Designing a minibinder for an ArsR-type helix-turn-helix domain

The target is a bacterial HTH arsR-type domain-containing protein, and the binder is a helical protein of 91 residues.

Target sequence: MEHGQAVWLPGDETRRWELHAKFFDGLANPTRLKIIEFLLERGEMNVSQITEAVGMSQSQVSNQLACLKWCGYVTSRSEGKFVYYRVTDPRIREIIRLARAVVADNAEHVRSCTRMGQG

Starting binder: MSNKELREKIEKESGEVFDESKEILKGLNPEEDEELFNIFAAIDIIQAEGVFALKFWREDPDSEFLKEKAEEALKELKEFKKFLEEFVAKQ

A model of the two together, with the target as the first chain:
């Protein structure tokens, strides 16, 4: 039956793994993870609220917010003079929850894995 | 107009609008209040998005998605500059 194989067209399969890797790479930053978790916990936040919550400089937070928005993890809306950010897809909450569970069960292995970006 | 020519035009306009926006904000202190803090942050975020779009479009010139993102980023930057002009005029 020809129709059942459309999902696995060669071009789609190759691009799927690259795309999935880019998705996880977008999350592979402590500041971005912290921002996402605060947004999931507290809902919409403006930049000053996010900056206060994560305890970093405005420029660092702004750069990471731009990255998060570019990659599609957050979206923004204007309300008066403020721009508010929120997590775009609620399934990100479940992905973060499952990742935390895996890390919690494997903390020493994860800690012992040489940090690839430390170099 | 070729995609290369359009990309270069957007890059030039984006730089001009960003510089003009920074000039409008010259002398204001973002630490004075939350509104100014968010305004300074917003222009930097919008500009960074445009820089990302142009960078990746240059690497994938046939992408209609990236072309649209670069055009949207420029439009957003222009709209924010207009907001800044109105904001300062009311001060």
């Amino acid at each position: 039956m020809e129709h059942g194989q459309a999902v696995w067209l060669p071009g789609d399969e190759t691009r799927r793994w690259e795309l999935h890797a880019k998705f996880f790479d977008g999350l592979a930053n402590p500041t971005r993870l912290k921002i996402i978790e605060f947004l999931l916990e507290r809902g919409e936040m403006n930049v000053s609220q996010i900056t206060e919550a994560v305890g970093m400089s405005q420029s660092q937070v702004s750069n990471q917010l731009a990255c998060l928005k570019w990659c599609g993890y957050v979206t923004s809306r204007s309300e008066g003079k403020f721009v508010y950010y929120r997590v775009t897809d609620p399934r990100i909450r479940e992905i973060i929850r499952l990742a935390r569970a895996v890390v919690a069960d494997n903390a020493e292995h994860v800690r012992s894995c040489t940090r690839m970006g430390q170099g | 107009m070729s995609n290369k020519e359009l990309r270069e035009k957007i890059e030039k306009e984006s730089g001009e609008v960003f510089d003009e926006s920074k000039e409008i904000l010259k002398g204001l202190n973002p630490e004075e209040d939350e509104e100014l803090f968010n305004i300074f942050a917003a222009i930097d975020i919008i500009q960074a998005e445009g820089v990302f779009a142009l960078k990746f479009w240059r690497e994938d010139p046939d992408s209609e998605f990236l072309k649209e993102k670069a055009e949207e980023a420029l439009k957003e930057l222009k709209e924010f500059k207009k907001f800044l002009e109105e904001f300062v005029a009311k001060q």

The target's site includes a helical surface bearing Val47, Ser48, Gln58, Ser62, Ala66, Lys69 and Trp70, and a strand-and-loop region around Lys81 and Phe82. All structures and binding outcomes here are computed, not measured. Each design makes swaps in the running best, initially the starting binder. Swapped residues belong to the binder: positions 34 to 56 lie in its second helix, and 66 to 90 in its third.

Design 1. Phenylalanine goes in place of Asp44, which grazes target Gln58, and valine in place of Phe52, which rests on target Ala66, Cys67 and Trp70. What consequence does this have for predicted binding? Result: It weakens. No reliable pose emerges. Valine may be too short to cover that nonpolar patch, though Phe44 could also be responsible.

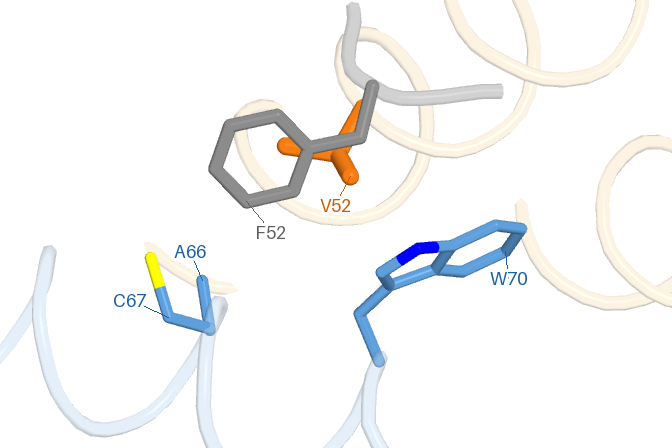
Valine in place of Phe52 beside target Ala66, Cys67 and Trp70, with the old side chain gray, the new one orange and target residues blue. The close-ups each come from a single predicted structure, whose polar contacts are dashed; the text follows the consensus of the predictions, so the two can differ.

Design 2. Proline replaces Glu49, which forms a salt bridge with target Lys69. Tyrosine replaces Phe56 and phenylalanine replaces Leu66, both neighbors of target Trp70. Is this a tighter or looser predicted binder? Result: Looser. Its placement is uncertain. Proline is a natural suspect, since it removes the charge and tends to break helices.

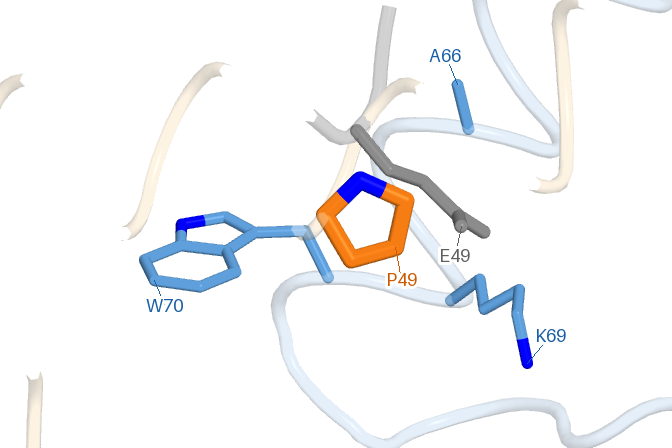
Proline in place of Glu49, with target Ala66, Lys69 and Trp70.

Design 3. Leucine goes in place of Ile45, which sits against target Ser62, Leu65 and Ala66, and tyrosine in place of Phe56, next to target Trp70. Does this improve or spoil modelled binding? Result: It spoils it. No convincing complex forms. Both swaps are conservative, so either isoleucine's shape matters or the added hydroxyl fits poorly.

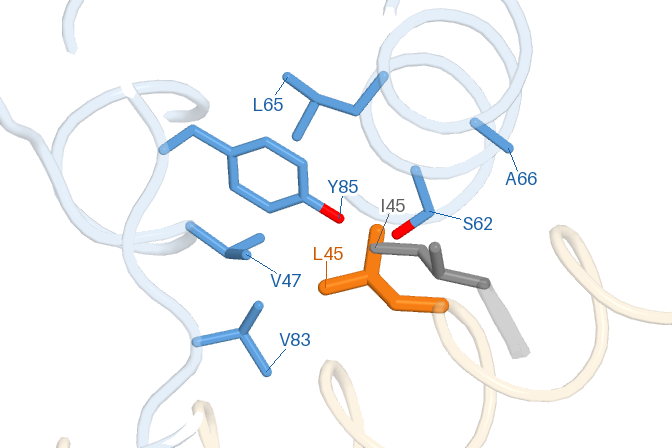
Leucine in place of Ile45, with target Ser62, Leu65, Ala66 and Tyr85.

Design 4. Methionine replaces Ala48, leucine replaces Phe56 and arginine replaces Glu76. The old residues respectively brush target Ala66, lean on target Trp70 and brush target Lys69. What happens to predicted binding? Result: It becomes weaker. The pose is again unresolved. Losing an aromatic ring or putting positive charge near the lysine might explain this.

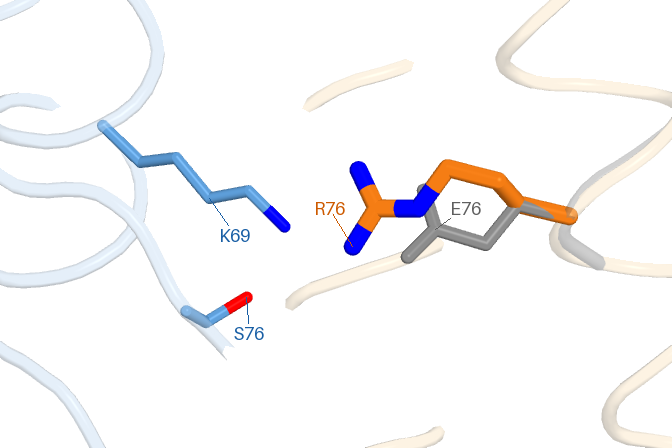
Arginine in place of Glu76, overlaid on the earlier design's pose, with target Lys69 and Ser76.

Design 5. Lysine replaces Glu34 and aspartate replaces Asn38, both of which hydrogen-bond to target Ser48 and touch target Phe82. Methionine replaces Phe52, over target Ala66, Cys67 and Trp70. Is the expected binding tighter or looser? Result: Neither; it roughly matches the running best, which stays. Lys34 and Asp38 still bond to target Ser48, and Met52 reaches target Ala66 and Trp70. A long nonpolar chain can apparently stand in for the ring.

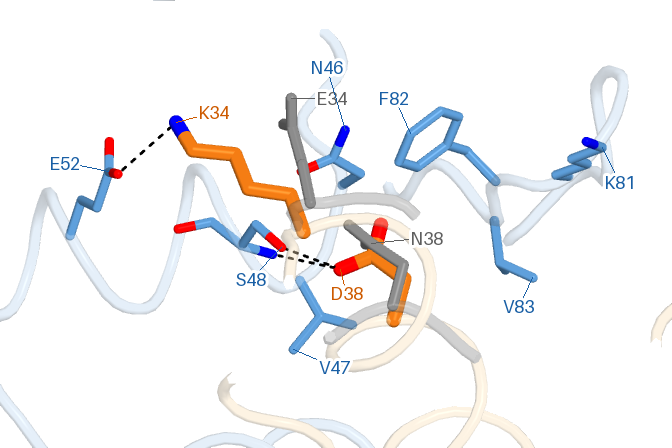
Aspartate in place of Asn38 and lysine in place of Glu34, with target Asn46, Val47, Ser48 and Phe82.

Design 6. Asparagine goes in place of Glu34, which hydrogen-bonds to target Asn46 and Ser48, and glycine in place of Phe87, which skims target Lys81. Does predicted binding improve or suffer? Result: It seems to do neither, and the swaps are dropped. Asn34 keeps the bond to target Ser48, while Gly87 makes no lasting contact. Position 34 apparently needs no negative charge.

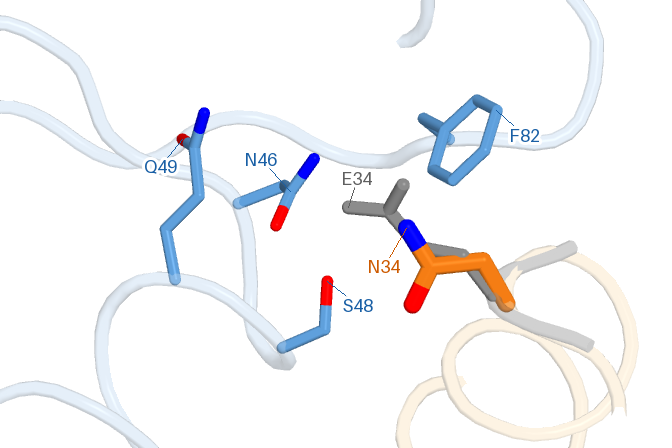
Asparagine in place of Glu34, with target Asn46, Ser48, Gln49 and Phe82.

Design 7. Glycine replaces Glu34 and isoleucine replaces Asn38, both hydrogen-bond partners of target Ser48. Glutamine replaces Ile45, which meets target Ser62, Leu65 and Ala66. What follows for computed binding? Result: It weakens. The binder finds no dependable position. Polar groups vanish from a polar patch while one enters a largely nonpolar patch, and either mismatch could matter.

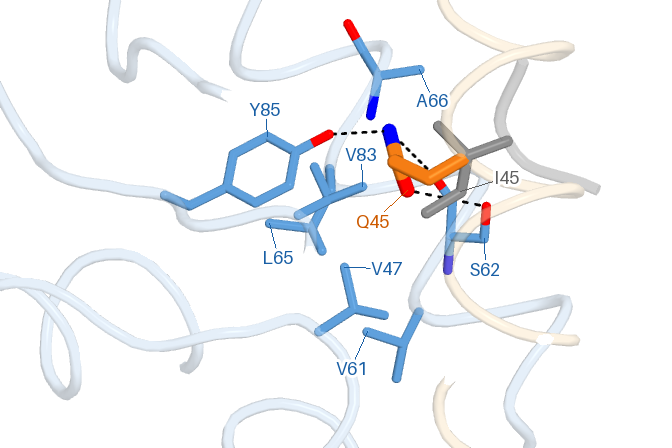
Glutamine in place of Ile45, with target Val47, Ser62, Leu65 and Ala66.

Design 8. Valine goes in place of Phe83, which lies against target Lys81, and glutamate in place of Lys90, which has no lasting target contact. Is the variant predicted to be tighter or looser? Result: Much tighter, and it becomes the running best. Binder Val83 keeps the contact, and Glu90 just reaches the same lysine. Binder Ile39, Phe40 and Phe80 now meet target Lys81, Gln58 and Val83 respectively, although binder Glu35 loses its salt bridge to that lysine. A smaller side chain may let the helices settle closer, and the charge reversal may suit the lysine; the two effects cannot be separated.

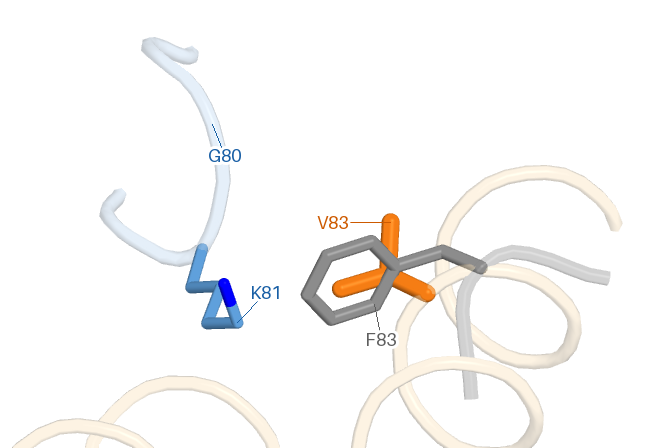
Valine in place of Phe83, with target Gly80 and Lys81.

Design 9. Valine replaces Asp44, now hydrogen-bonded to target Gln58. Methionine replaces Leu66, against target Trp70, and arginine replaces Glu90, near target Lys81. Does this help or harm modelled binding? Result: It harms it greatly. Met66 keeps its contact, but Val44 only grazes target Ser62, Arg90 has no stable partner, and binder Phe40 leaves target Gln58. The lost hydrogen bond and repulsion from the lysine are plausible causes.

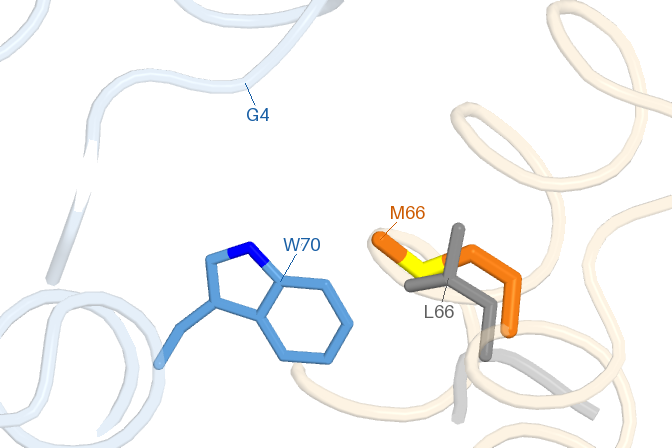
Methionine in place of Leu66, with target Gly4 and Trp70.

Design 10. Aspartate replaces both Asn38, which hydrogen-bonds to target Val47 and Ser48, and Phe52, which covers target Ala66, Cys67 and Trp70. What is the consequence for predicted binding? Result: It becomes far weaker. Asp38 retains the bonds to the target backbone, while Asp52 touches only target Trp70. Since design 5 tolerates Asp38, a short, charged side chain on the nonpolar patch is the likelier cause.

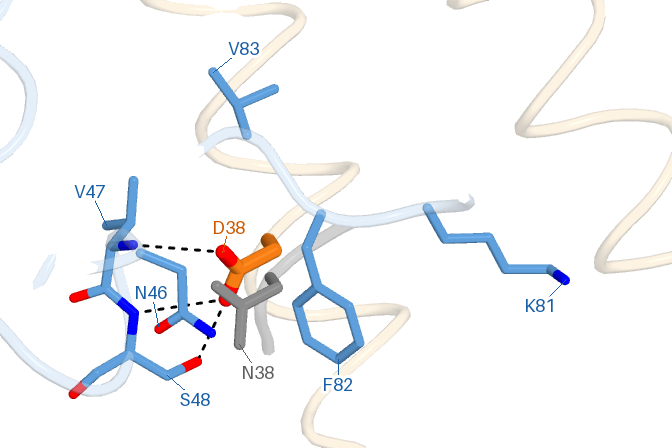
Aspartate in place of Asn38, with target Asn46, Val47, Ser48 and Phe82.

Design 11. Glycine goes in place of Ala53 and lysine in place of Leu66; both old residues press on target Trp70. Is the expected binding tighter or looser? Result: Much looser. Lys66 still meets the ring, but Gly53 hardly does. Glycine removes a methyl group and may destabilize the helix, while lysine may put a charge somewhere poorly exposed to water.

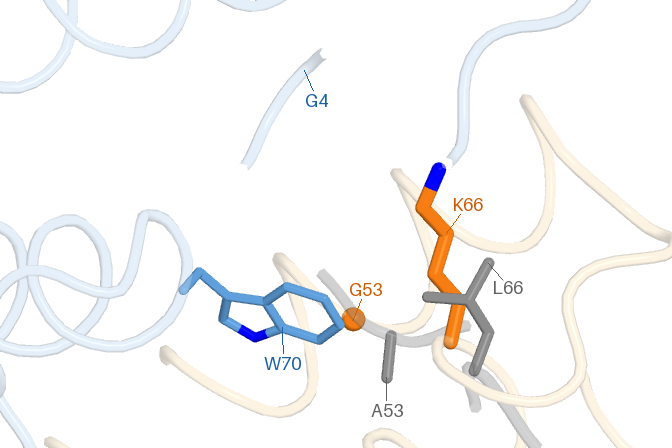
Lysine in place of Leu66 and glycine in place of Ala53, with target Gly4 and Trp70.

Design 12. Tryptophan replaces Phe40, which rests on target Gln58, and arginine replaces Phe52, on target Ala66, Cys67 and Trp70. Does this improve or spoil predicted binding? Result: It spoils it. Trp40 only brushes its partner, and Arg52 keeps just target Trp70. Like aspartate, arginine seems ill suited to covering the nonpolar patch, though Trp40 may share the blame.

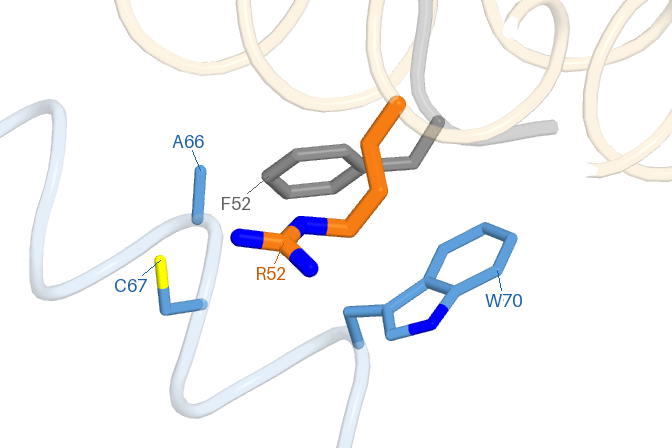
Arginine in place of Phe52, with target Ala66, Cys67 and Trp70.

Design 13. Leucine replaces Ala48, which skims target Ala66. Isoleucine replaces Val51, which has no lasting target contact, and histidine replaces Phe87, now against target Lys81. What happens to computed binding? Result: It strengthens, making this the running best. Leu48 settles onto target Ala66, Ile51 stays clear of the target, and His87 hydrogen-bonds to target Lys81. Binder Glu35 and Glu90 form salt bridges with that lysine, and binder Phe80 reaches target Ser78. Filling a gap and surrounding the lysine with polar partners may both help.

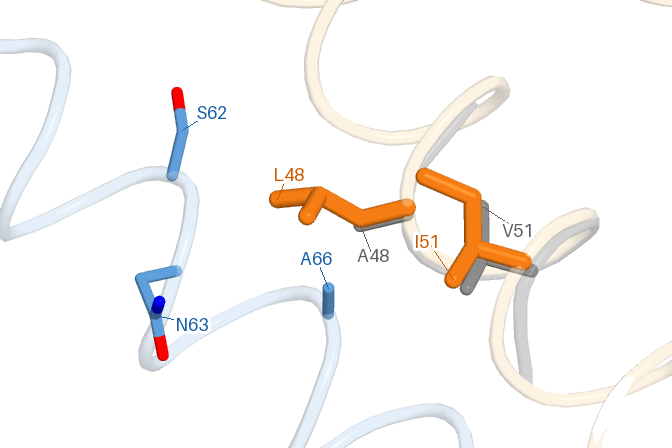
Leucine in place of Ala48 and isoleucine in place of Val51, with target Ser62, Asn63 and Ala66.

Design 14. Glutamine replaces Glu11, in the first helix, and valine replaces Gly50; neither old residue holds a target contact. Histidine replaces Leu66, beside target Trp70. Is the variant a tighter or looser predicted binder? Result: Neither, so the running best stays. Gln11 and Val50 remain off the interface, and binder Asp44 regains its bond to target Gln58. His66 lies against the tryptophan, suggesting this position can accept some polarity.

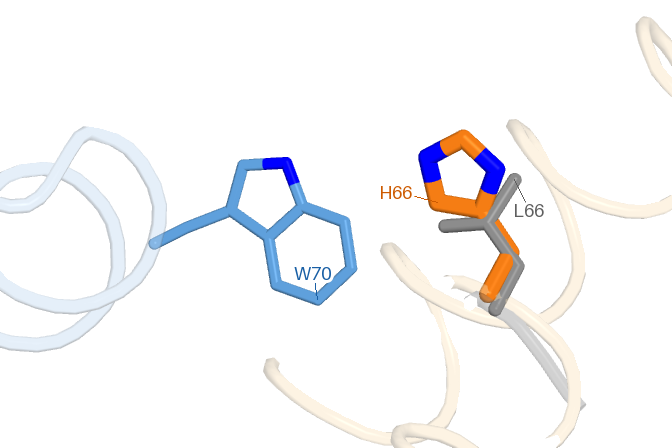
Histidine in place of Leu66, with target Trp70.

Design 15. Leucine replaces Glu34, which bonds to target Ser48. Valine replaces both Ala41, against target Val47 and Gln58, and Ile45, against target Ser62, Leu65, Ala66 and Tyr85. Does modelled binding gain or suffer? Result: It suffers. Leu34 cannot make the hydrogen bond, Val41 extends to target Ser62, and Val45 loses target Leu65 and Tyr85. Binder Asn38 also loses its bond to the target Ser48 backbone. Extra bulk at 41 and shorter reach at 45 may unsettle the helix.

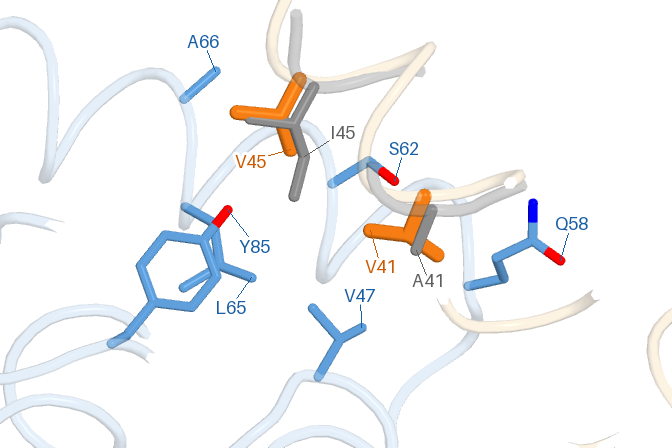
Valine in place of both Ile45 and Ala41, with target Val47, Gln58, Ser62, Leu65, Ala66 and Tyr85.

Design 16. Valine goes in place of Phe37, which spans target Val47, Ser48, Thr51 and Gln58, and threonine in place of Ile45, on target Ser62, Leu65, Ala66 and Tyr85. What does this do to predicted binding? Result: It weakens it. Val37 merely grazes the target. Thr45 hydrogen-bonds to target Tyr85 but leaves target Leu65 and Ala66. The new bond apparently cannot repay the lost nonpolar contact.

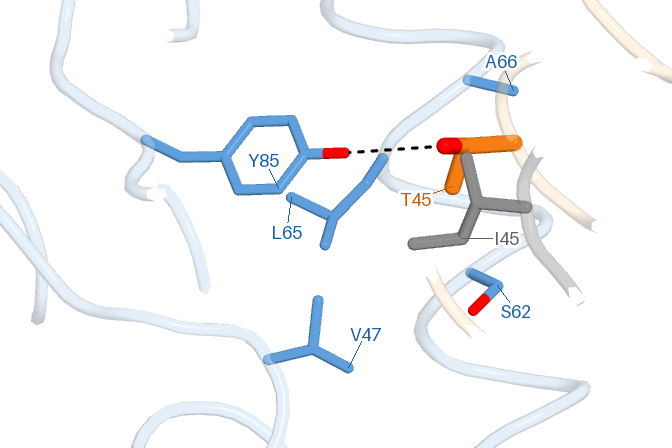
Threonine in place of Ile45, with target Val47, Ser62, Leu65, Ala66 and Tyr85.

Design 17. Tryptophan replaces Glu34, a hydrogen-bond partner of target Ser48. Glutamine replaces both His87 and Glu90, which hold target Lys81 by a hydrogen bond and a salt bridge respectively. Is the expected binding tighter or looser? Result: Far looser. Trp34 touches target Ser48 and Phe82 without the bond. Gln87 preserves its hydrogen bond, but Gln90 scarcely reaches the lysine. Losing the polar links at 34 and 90 probably contributes.

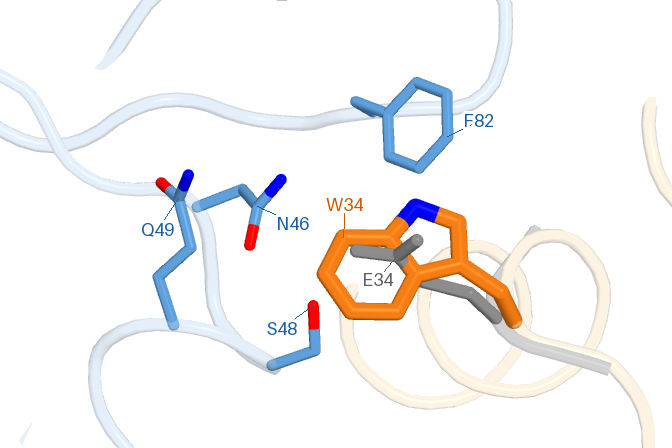
Tryptophan in place of Glu34, with target Asn46, Ser48, Gln49 and Phe82.

The overall best is design 13, which carries Leu48, Ile51, Val83, His87 and Glu90. It has a confidently modelled interface and is predicted to bind far better than the starting binder.

Final sequence: MSNKELREKIEKESGEVFDESKEILKGLNPEEDEELFNIFAAIDIIQLEGIFALKFWREDPDSEFLKEKAEEALKELKEFKKVLEEHVAEQ

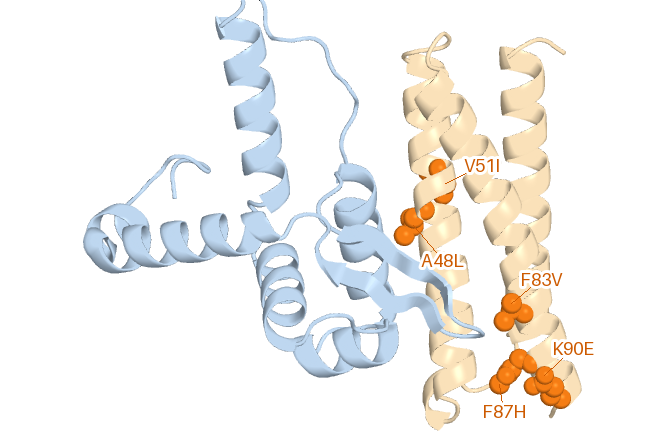
The final complex, with the target pale blue, the binder pale orange and side chains that differ from the start as orange spheres.

Because the swaps come in groups, preferences at single positions are inferences. Along the binder's second helix, the predictions favor close nonpolar contact: Phe37 and a small Ala41 by target Val47 and Gln58, Ile45 by target Leu65 and Tyr85, and Leu48 on target Ala66. Target Trp70 is best enclosed by binder Phe52, Ala53, Phe56 and Leu66, with methionine tolerated at 52 and histidine at 66.

The predictions also favor hydrogen-bonding side chains at binder 34 and 38 for target Ser48, and Glu49 opposite target Lys69. Around target Lys81, they favor a compact valine at binder 83, a hydrogen-bond partner at 87, and glutamates at 35 and 90. They argue against charge at 52, shorter or polar side chains at 45, a small residue at 37, positive charge at 90, and proline at 49 or glycine at 53.